The surface this nanobody covers on a putative exported protein from Bordetella is made mostly of strands, with adjoining loops and a little helix. It offers small residues and backbone to lie against, alongside charged arginine and glutamate side chains.

Target sequence: MRADRHAWLLAACLAPALAAAGPLRVENRLAECVRVQPGLRSVEHNVVLQRFDLTVVRPIGDCGCKSALVAYQASVVREDGTRGASQSGVFGAMRSGPRILPLASDAALLGERPVALGLGCAPAD

Starting nanobody: QLQLVESGGGLVQAGGSMRLSCAASRNIVSDDVGWHRQAPGKQRELVAKIIGGSTYYADSVKGRFTISRDNTKNTVYLQMNSLKVEDTAVYYCAAEEFFSQRLYWGQGTQVTVSS

Backbone model:
Amino acid sequence: MRADRHAWLLAACLAPALAAAGPLRVENRLAECVRVQPGLRSVEHNVVLQRFDLTVVRPIGDCGCKSALVAYQASVVREDGTRGASQSGVFGAMRSGPRILPLASDAALLGERPVALGLGCAPAD
Amino acid sequence: QLQLVESGGGLVQAGGSMRLSCAASRNIVSDDVGWHRQAPGKQRELVAKIIGGSTYYADSVKGRFTISRDNTKNTVYLQMNSLKVEDTAVYYCAAEEFFSQRLYWGQGTQVTVSS
Repeated sequence: MRADRHAWLLAACLAPALAAAGPLRVENRLAECVRVQPGLRSVEHNVVLQRFDLTVVRPIGDCGCKSALVAYQASVVREDGTRGASQSGVFGAMRSGPRILPLASDAALLGERPVALGLGCAPAD
Repeated sequence: QLQLVESGGGLVQAGGSMRLSCAASRNIVSDDVGWHRQAPGKQRELVAKIIGGSTYYADSVKGRFTISRDNTKNTVYLQMNSLKVEDTAVYYCAAEEFFSQRLYWGQGTQVTVSS
């Protein structure tokens, strides 16, 4: 009369839906002016996207930049310690808030290898 | 562009200490900076560098040399302790612009370690 209590083993569906790609190393050359808190990395249409929160402590001109743009460069770190450039671009740094940056145009370029995300001044025109 | 001028080299006894300085002609906050050296008859080799706030050292100098920078003075330093005769070389300051990756060199300063 107690057979009904055996029915529910938890199907712990381990959905590793957010298995992070390789570790992110932020190399912030503008740390006296801006701070970066990395968030989730995702893949959308095979493009690897990195979210982060930007905190503007002071204008990046105080760090020697000639515009309000921060340049970034994403690189894969290989097993021998060399780097392969993956994606670069710029983003506005006038106000604090969320940012989303492409790290690679093809997820296979990164795989599970470490990624270095360099931040610095954008080129002057 | 960017000019780099090294100073602080000279003659020092083995086991001694020396500090090299590298003055930059512009703000270098966004540049990656470093020190290389070239001993007579050898290729130029990396000694130390700063990349985005992280430091890197050649195995031969770890624990003895310290790279640092003072962004308010646009100056890069190399503190060299426990010097050995094999540290004798011309030491070059280098800076790499972040985005362009263009590399600039100083003219070098001689360091001679006598036994």

Residues are numbered sequentially along each chain, not by an antibody scheme. All structures and binding outcomes here are computed predictions about the interface, untested by experiment. Each mutant is made from, and compared with, the template, meaning the best design so far.

Problem: Binder V29 in CDR1 rests on target C63, while F98 in CDR3 lies against target R29, A71, Y72, Q73, G118, L119 and G120. What does V29Q+F98E do?

Solution: The mutant is expected to be a far weaker binder and cannot be placed reliably on the target. Trading a broad aromatic contact for a charge is probably costly, though V29Q may contribute.

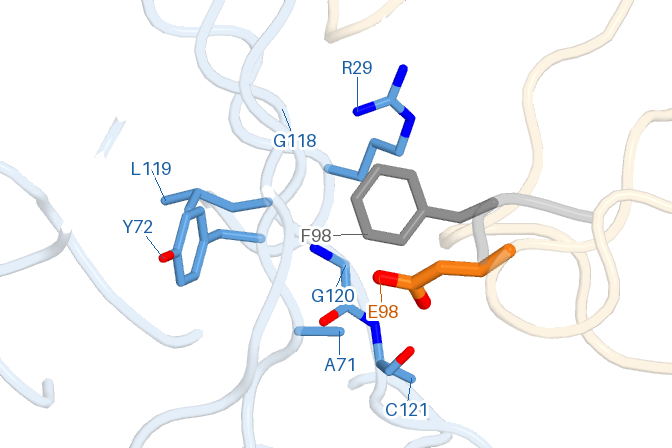
F98E is overlaid on the template's pose near target R29, Y72 and L119, with the old side chain gray, the new one orange and target residues blue. These views use one predicted model apiece and draw its polar contacts as dashes; the description keeps to bonds found in a majority of the models.

Problem: Binder V29 contacts target C63, and F99 in CDR3 contacts target A71 and P123. How does V29I+F99L fare?

Solution: It is predicted to improve binding and becomes the template. I29 keeps target C63, while L99 keeps target P123 but loses A71. Both positions stay hydrophobic, and leucine may fit more easily than a ring, but the contacts do not explain the gain.

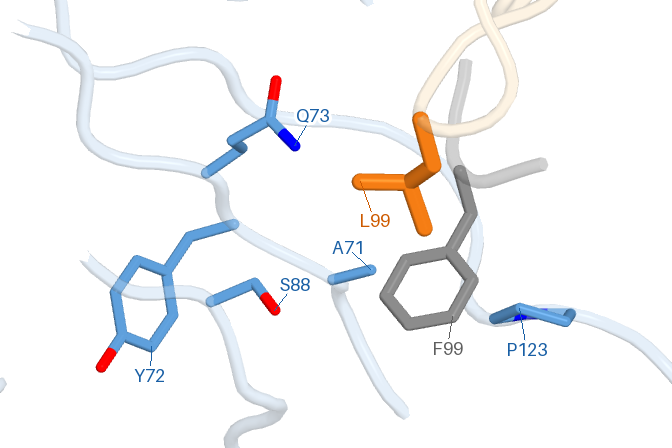
F99L is shown with target A71, Q73 and P123.

Problem: Binder D32 in CDR1 forms a salt bridge with target R29, and G52 in CDR2 grazes target E27, N28 and R29. What follows from D32Y+G52K?

Solution: A much weaker binder is expected, with no dependable bound structure. Tyrosine removes the charge paired with target R29, and lysine brings a positive charge near that arginine, so either could be responsible.

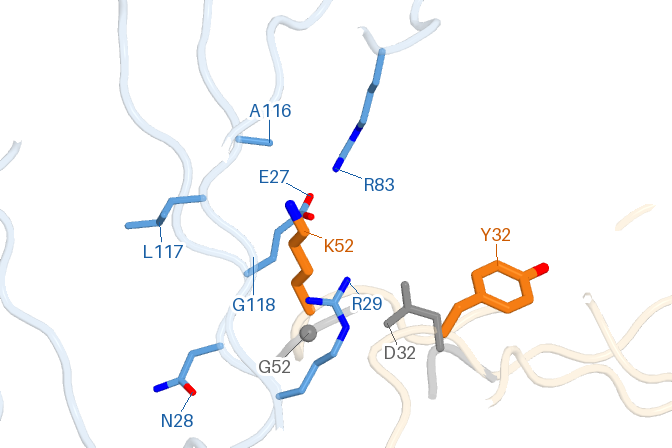
D32Y+G52K is overlaid on the template's pose beside target E27, N28 and R29.

Problem: Binder G52 skims target E27, N28 and R29, its neighbour G53 skims target N28, and Q101 in CDR3 just reaches target Q73. What about G52D+G53Y+Q101Y?

Solution: These substitutions are predicted to impair binding severely, leaving the nanobody's placement uncertain. Glycine takes little room and allows unusual backbone angles, so replacing both may crowd or distort CDR2. The part played by Q101Y is unknown.

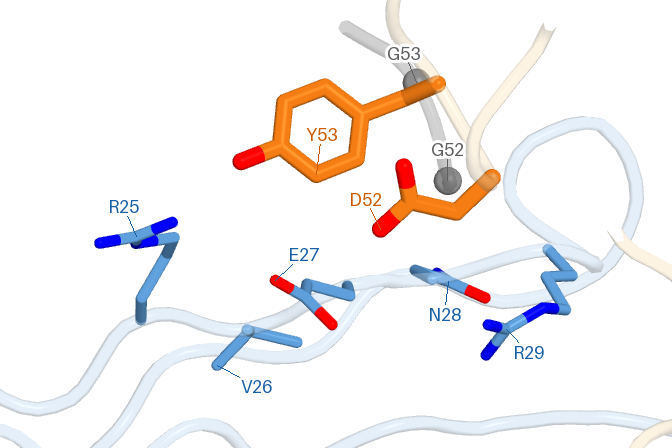
G52D+G53Y appears with target E27, N28 and R29.

Problem: Binder I29 sits against target C63, I51 in CDR2 brushes target E27 and R29, and Q101 brushes target Q73. How does I29V+I51V+Q101E compare?

Solution: This mutant is expected to be a stronger binder, and all three substitutions carry forward. V29 meets target L30 as well as C63, while V51 and E101 make no consistent contact. The smaller valines may let the loops settle better, but no substitution can be credited alone.

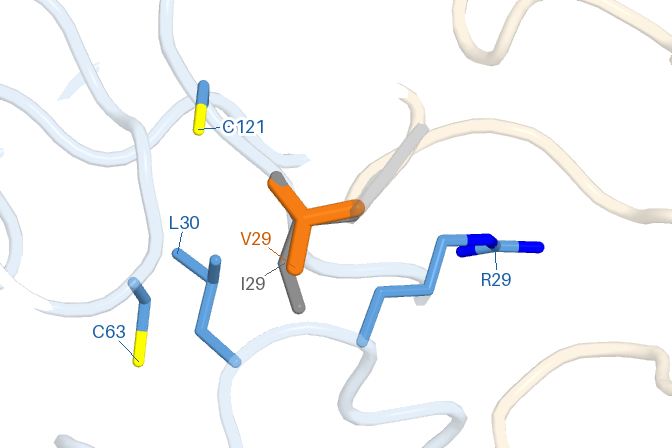
I29V is shown with target L30, C63 and C121.

Problem: Binder S30 in CDR1 hydrogen bonds to the backbone of target C121, and G53 now has no regular partner. What is the effect of S30N+G53I?

Solution: The pair is predicted to improve binding and gives the new template. N30 keeps the hydrogen bond and also nestles against target G120 and C121, while I53 grazes target N28 and A31. Binder V29 exchanges target L30 for G64, and V51 gains target E27. The larger asparagine plausibly fills space while remaining polar, although G53I may help too.

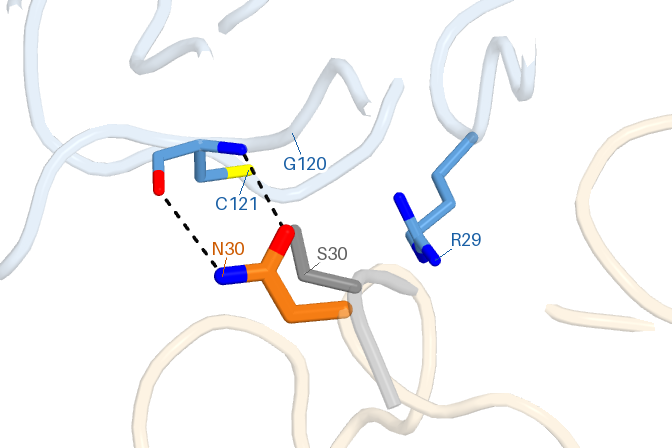
S30N is shown with target R29, G120 and C121.

Problem: Binder N30 contacts target G120 and C121 and hydrogen bonds to the latter's backbone, whereas L103 in CDR3 has no lasting target contact. What does N30D+L103E do?

Solution: It is predicted to impair binding greatly, and no trustworthy complex emerges. Aspartate resembles asparagine in shape, but its charged side chain cannot donate a hydrogen bond and is harder to bury. L103E might separately disturb CDR3.

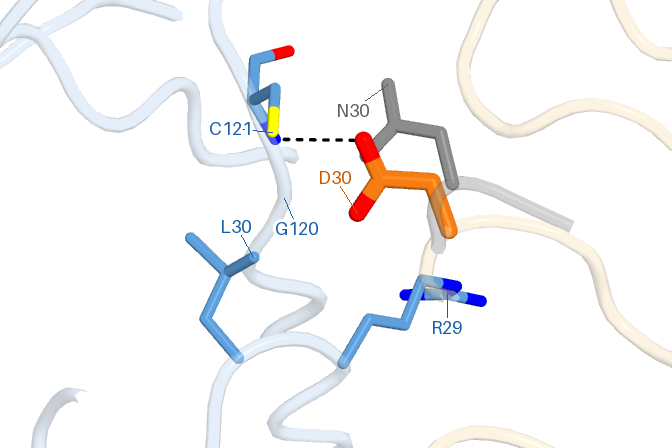
N30D appears beside target R29, G120 and C121.

Problem: In CDR2, binder I53 lightly touches target N28 and A31, and Y56 just reaches target R25. How does I53T+Y56D fare?

Solution: Predicted binding is about unchanged, so the template stays. T53 keeps the same faint contacts, and D56 forms no steady pairing with target R25 despite its opposite charge. Both positions seem peripheral.

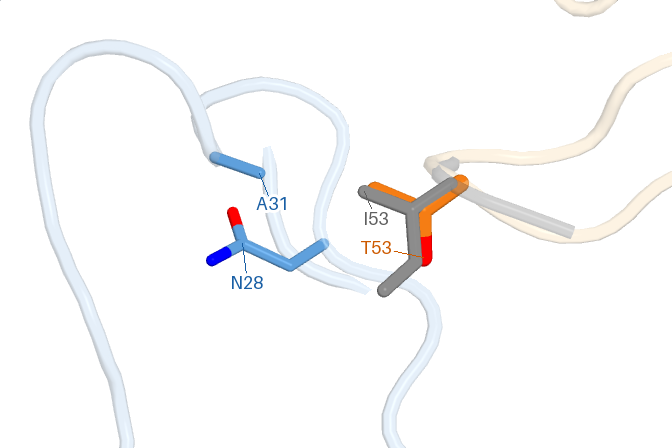
I53T is shown with target N28 and A31.

Problem: Binder D32 pairs with target R29, F98 spans its patch of target strands, and E101 brushes target Q73 in this template. What comes of D32Q+F98M+E101G?

Solution: The mutant is expected to be a far weaker binder. Q32 only grazes target E27 and R29, M98 loses target Y72 and Q73, and G101 has no steady partner. Binder V29 also leaves target C63 and G64, and L99 leaves target Q73. New contacts appear, with a backbone hydrogen bond from binder N30 to target R29, V51 against that arginine and I53 against target A31. They apparently cannot make up for the lost salt bridge and ring.

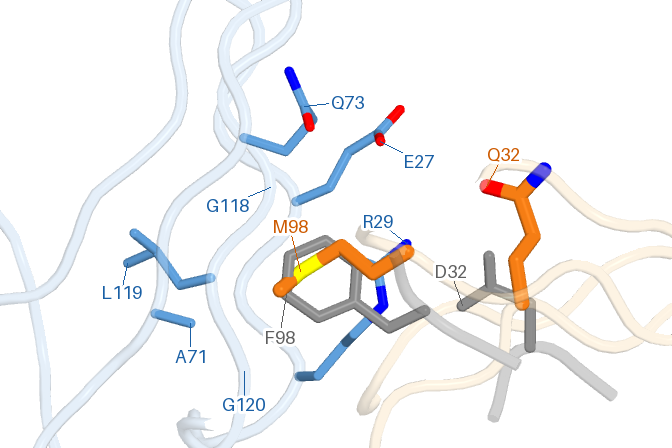
D32Q+F98M appears with target E27, R29, Q73 and L119.

Problem: With binder D32 again bridging to target R29, F98 on the strands and E101 near target Q73, what does D32E+F98I+E101Q do?

Solution: It is predicted to impair binding sharply, with no reliable placement. Glutamate keeps the charge but may be too long for the salt bridge, and branched isoleucine may fit poorly where a flat ring lies.

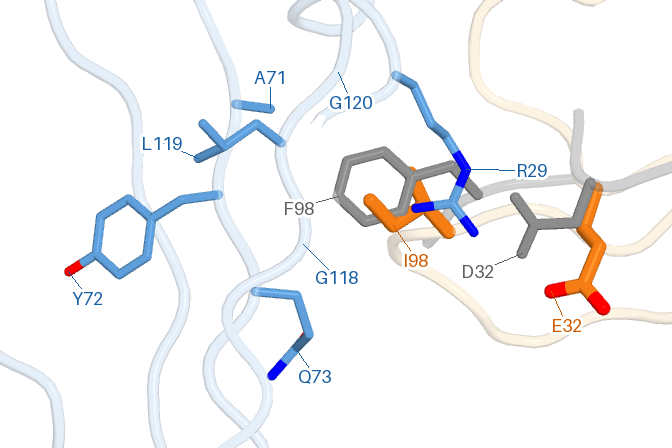
D32E+F98I is shown with target R29, Y72 and L119.

Problem: Binder V29 leans on target C63 and G64, and F98 covers target R29 and the nearby strands. How does V29R+F98V compare?

Solution: A far weaker binder is expected, and its position is unresolved. Valine is probably too short to cover the ring's patch, while a long, charged arginine may not suit the small contact at target C63.

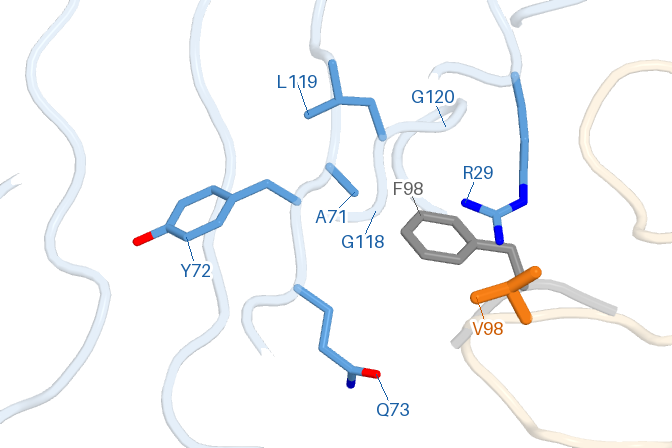
F98V is overlaid on the template's pose near target R29, Y72 and L119.

Problem: Binder I53 skims target N28 and A31, while F98 contacts target R29, A71 to Q73 and G118 to G120. What about I53Q+F98L?

Solution: This mutant is expected to be a weaker binder, though the drop is less severe. Q53 rests on target A31, but L98 retains only target G118 and L119, and binder V29 loses target C63 and G64. The shrunken contact suggests that position 98 needs breadth as well as hydrophobicity.

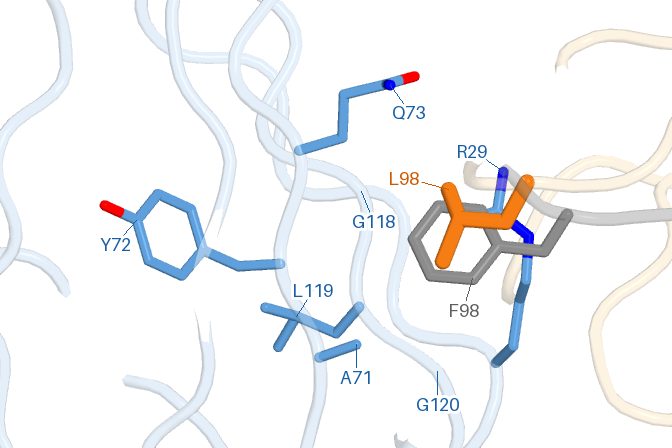
F98L appears with target Y72, Q73, G118 and L119.

Problem: Binder N27 in CDR1 hydrogen bonds to the backbone of target G64, and F98 occupies the strand patch. What follows from N27R+F98I?

Solution: The pair is predicted to impair binding heavily and yields no credible bound structure. Losing the ring is a likely cause, and arginine may also be too long to keep the backbone hydrogen bond.

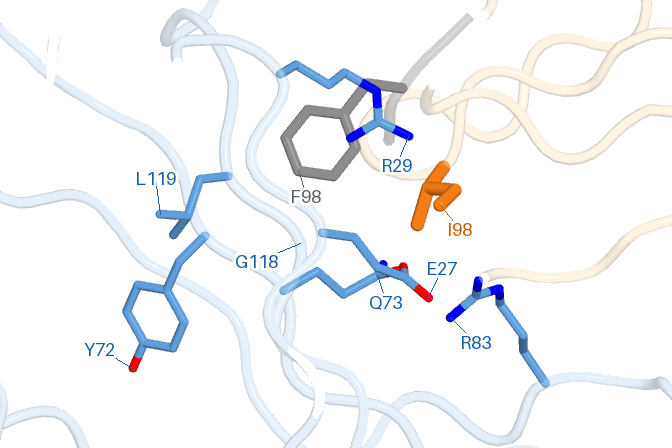
F98I is shown with target R29, Y72, Q73 and L119.

Problem: Binder G52 grazes target E27, N28 and R29, F98 lies across the strands, and L99 meets target Q73 and P123. How does G52S+F98I+L99V fare?

Solution: It is expected to be a much weaker binder, with no settled position. Adjacent side chains that branch near the backbone may reshape CDR3 and shorten its reach, and even serine could crowd position 52.

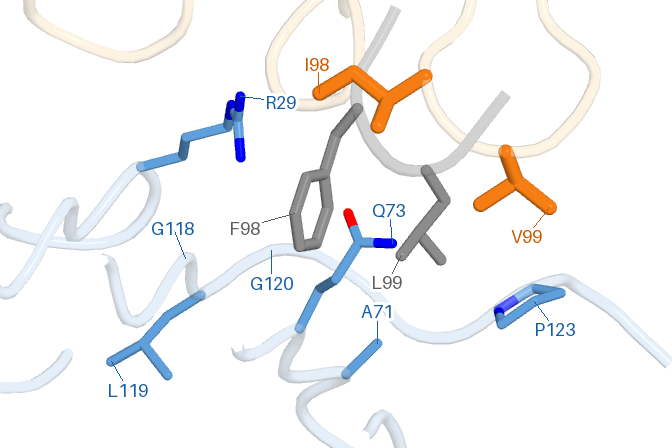
F98I+L99V appears with target A71, Q73, L119 and P123.

Problem: Binder V29 contacts target C63 and G64, N30 holds target G120 and C121, and V51 touches target E27. What does V29P+N30L+V51K do?

Solution: Together they are predicted to impair binding severely, and the complex cannot be modelled with confidence. Proline may bend CDR1, leucine cannot make a side-chain hydrogen bond, and any attraction between lysine and target E27 seems insufficient to compensate.

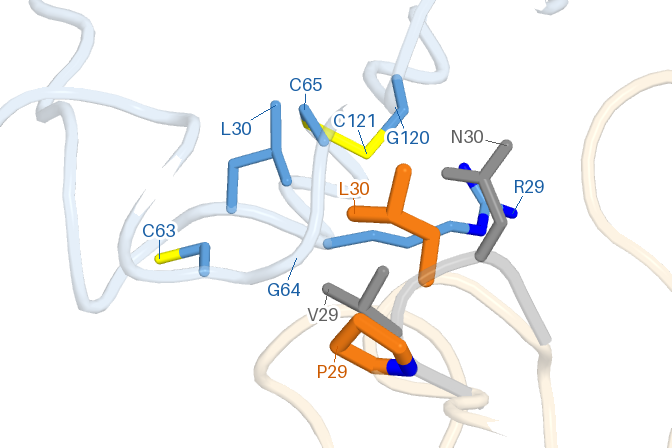
V29P+N30L is overlaid on the template's pose beside target C63, G64, G120 and C121.

Problem: Binder G52 brushes target E27, N28 and R29, F98 covers the strand patch, and L99 rests on target Q73 and P123. What is the effect of G52Q+F98Y+L99M?

Solution: A far weaker binder is expected, without a dependable placement. Tyrosine keeps the ring, but its hydroxyl may lack room or a partner. Glutamine at position 52 or methionine at 99 could equally be the cause.

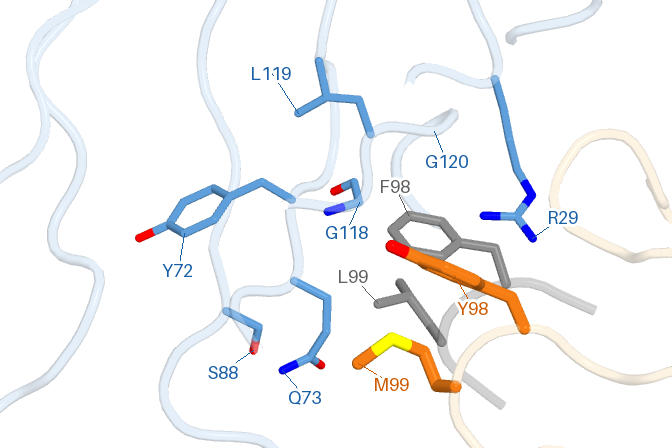
F98Y+L99M is shown with target R29, Y72, Q73 and L119.

The best design overall is the template reached with S30N+G53I. It differs from the start by S30N+I51V+G53I+F99L+Q101E, has a confidently predicted interface and is expected to be a far stronger binder.

Final nanobody: QLQLVESGGGLVQAGGSMRLSCAASRNIVNDDVGWHRQAPGKQRELVAKIVGISTYYADSVKGRFTISRDNTKNTVYLQMNSLKVEDTAVYYCAAEEFLSERLYWGQGTQVTVSS

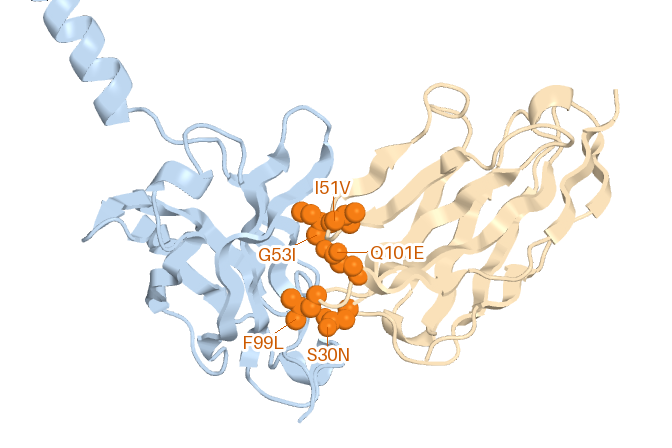
The whole final complex is shown with the target pale blue, the binder pale orange and side chains that differ from the start as orange spheres.

For this target, the predictions favor a phenylalanine at binder position 98, spread over target R29, A71 to Q73 and G118 to G120, with a leucine at 99 against target Q73 and P123. In CDR1 they favor aspartate at 32 for the salt bridge to target R29, asparagines at 27 and 30 for hydrogen bonds to the backbone of target G64 and C121, and a compact hydrophobic residue at 29 against target C63. In CDR2, valine at 51 meets target E27 and glycine remains at 52, while positions 53 and 56 appear more tolerant.

The predictions disfavor mutants that replace binder F98, D32 or G52, or that put a charge at 29, 30 or 51. Each of those substitutions comes with others, so the individual warnings are inferences, with the most consistent support for keeping F98.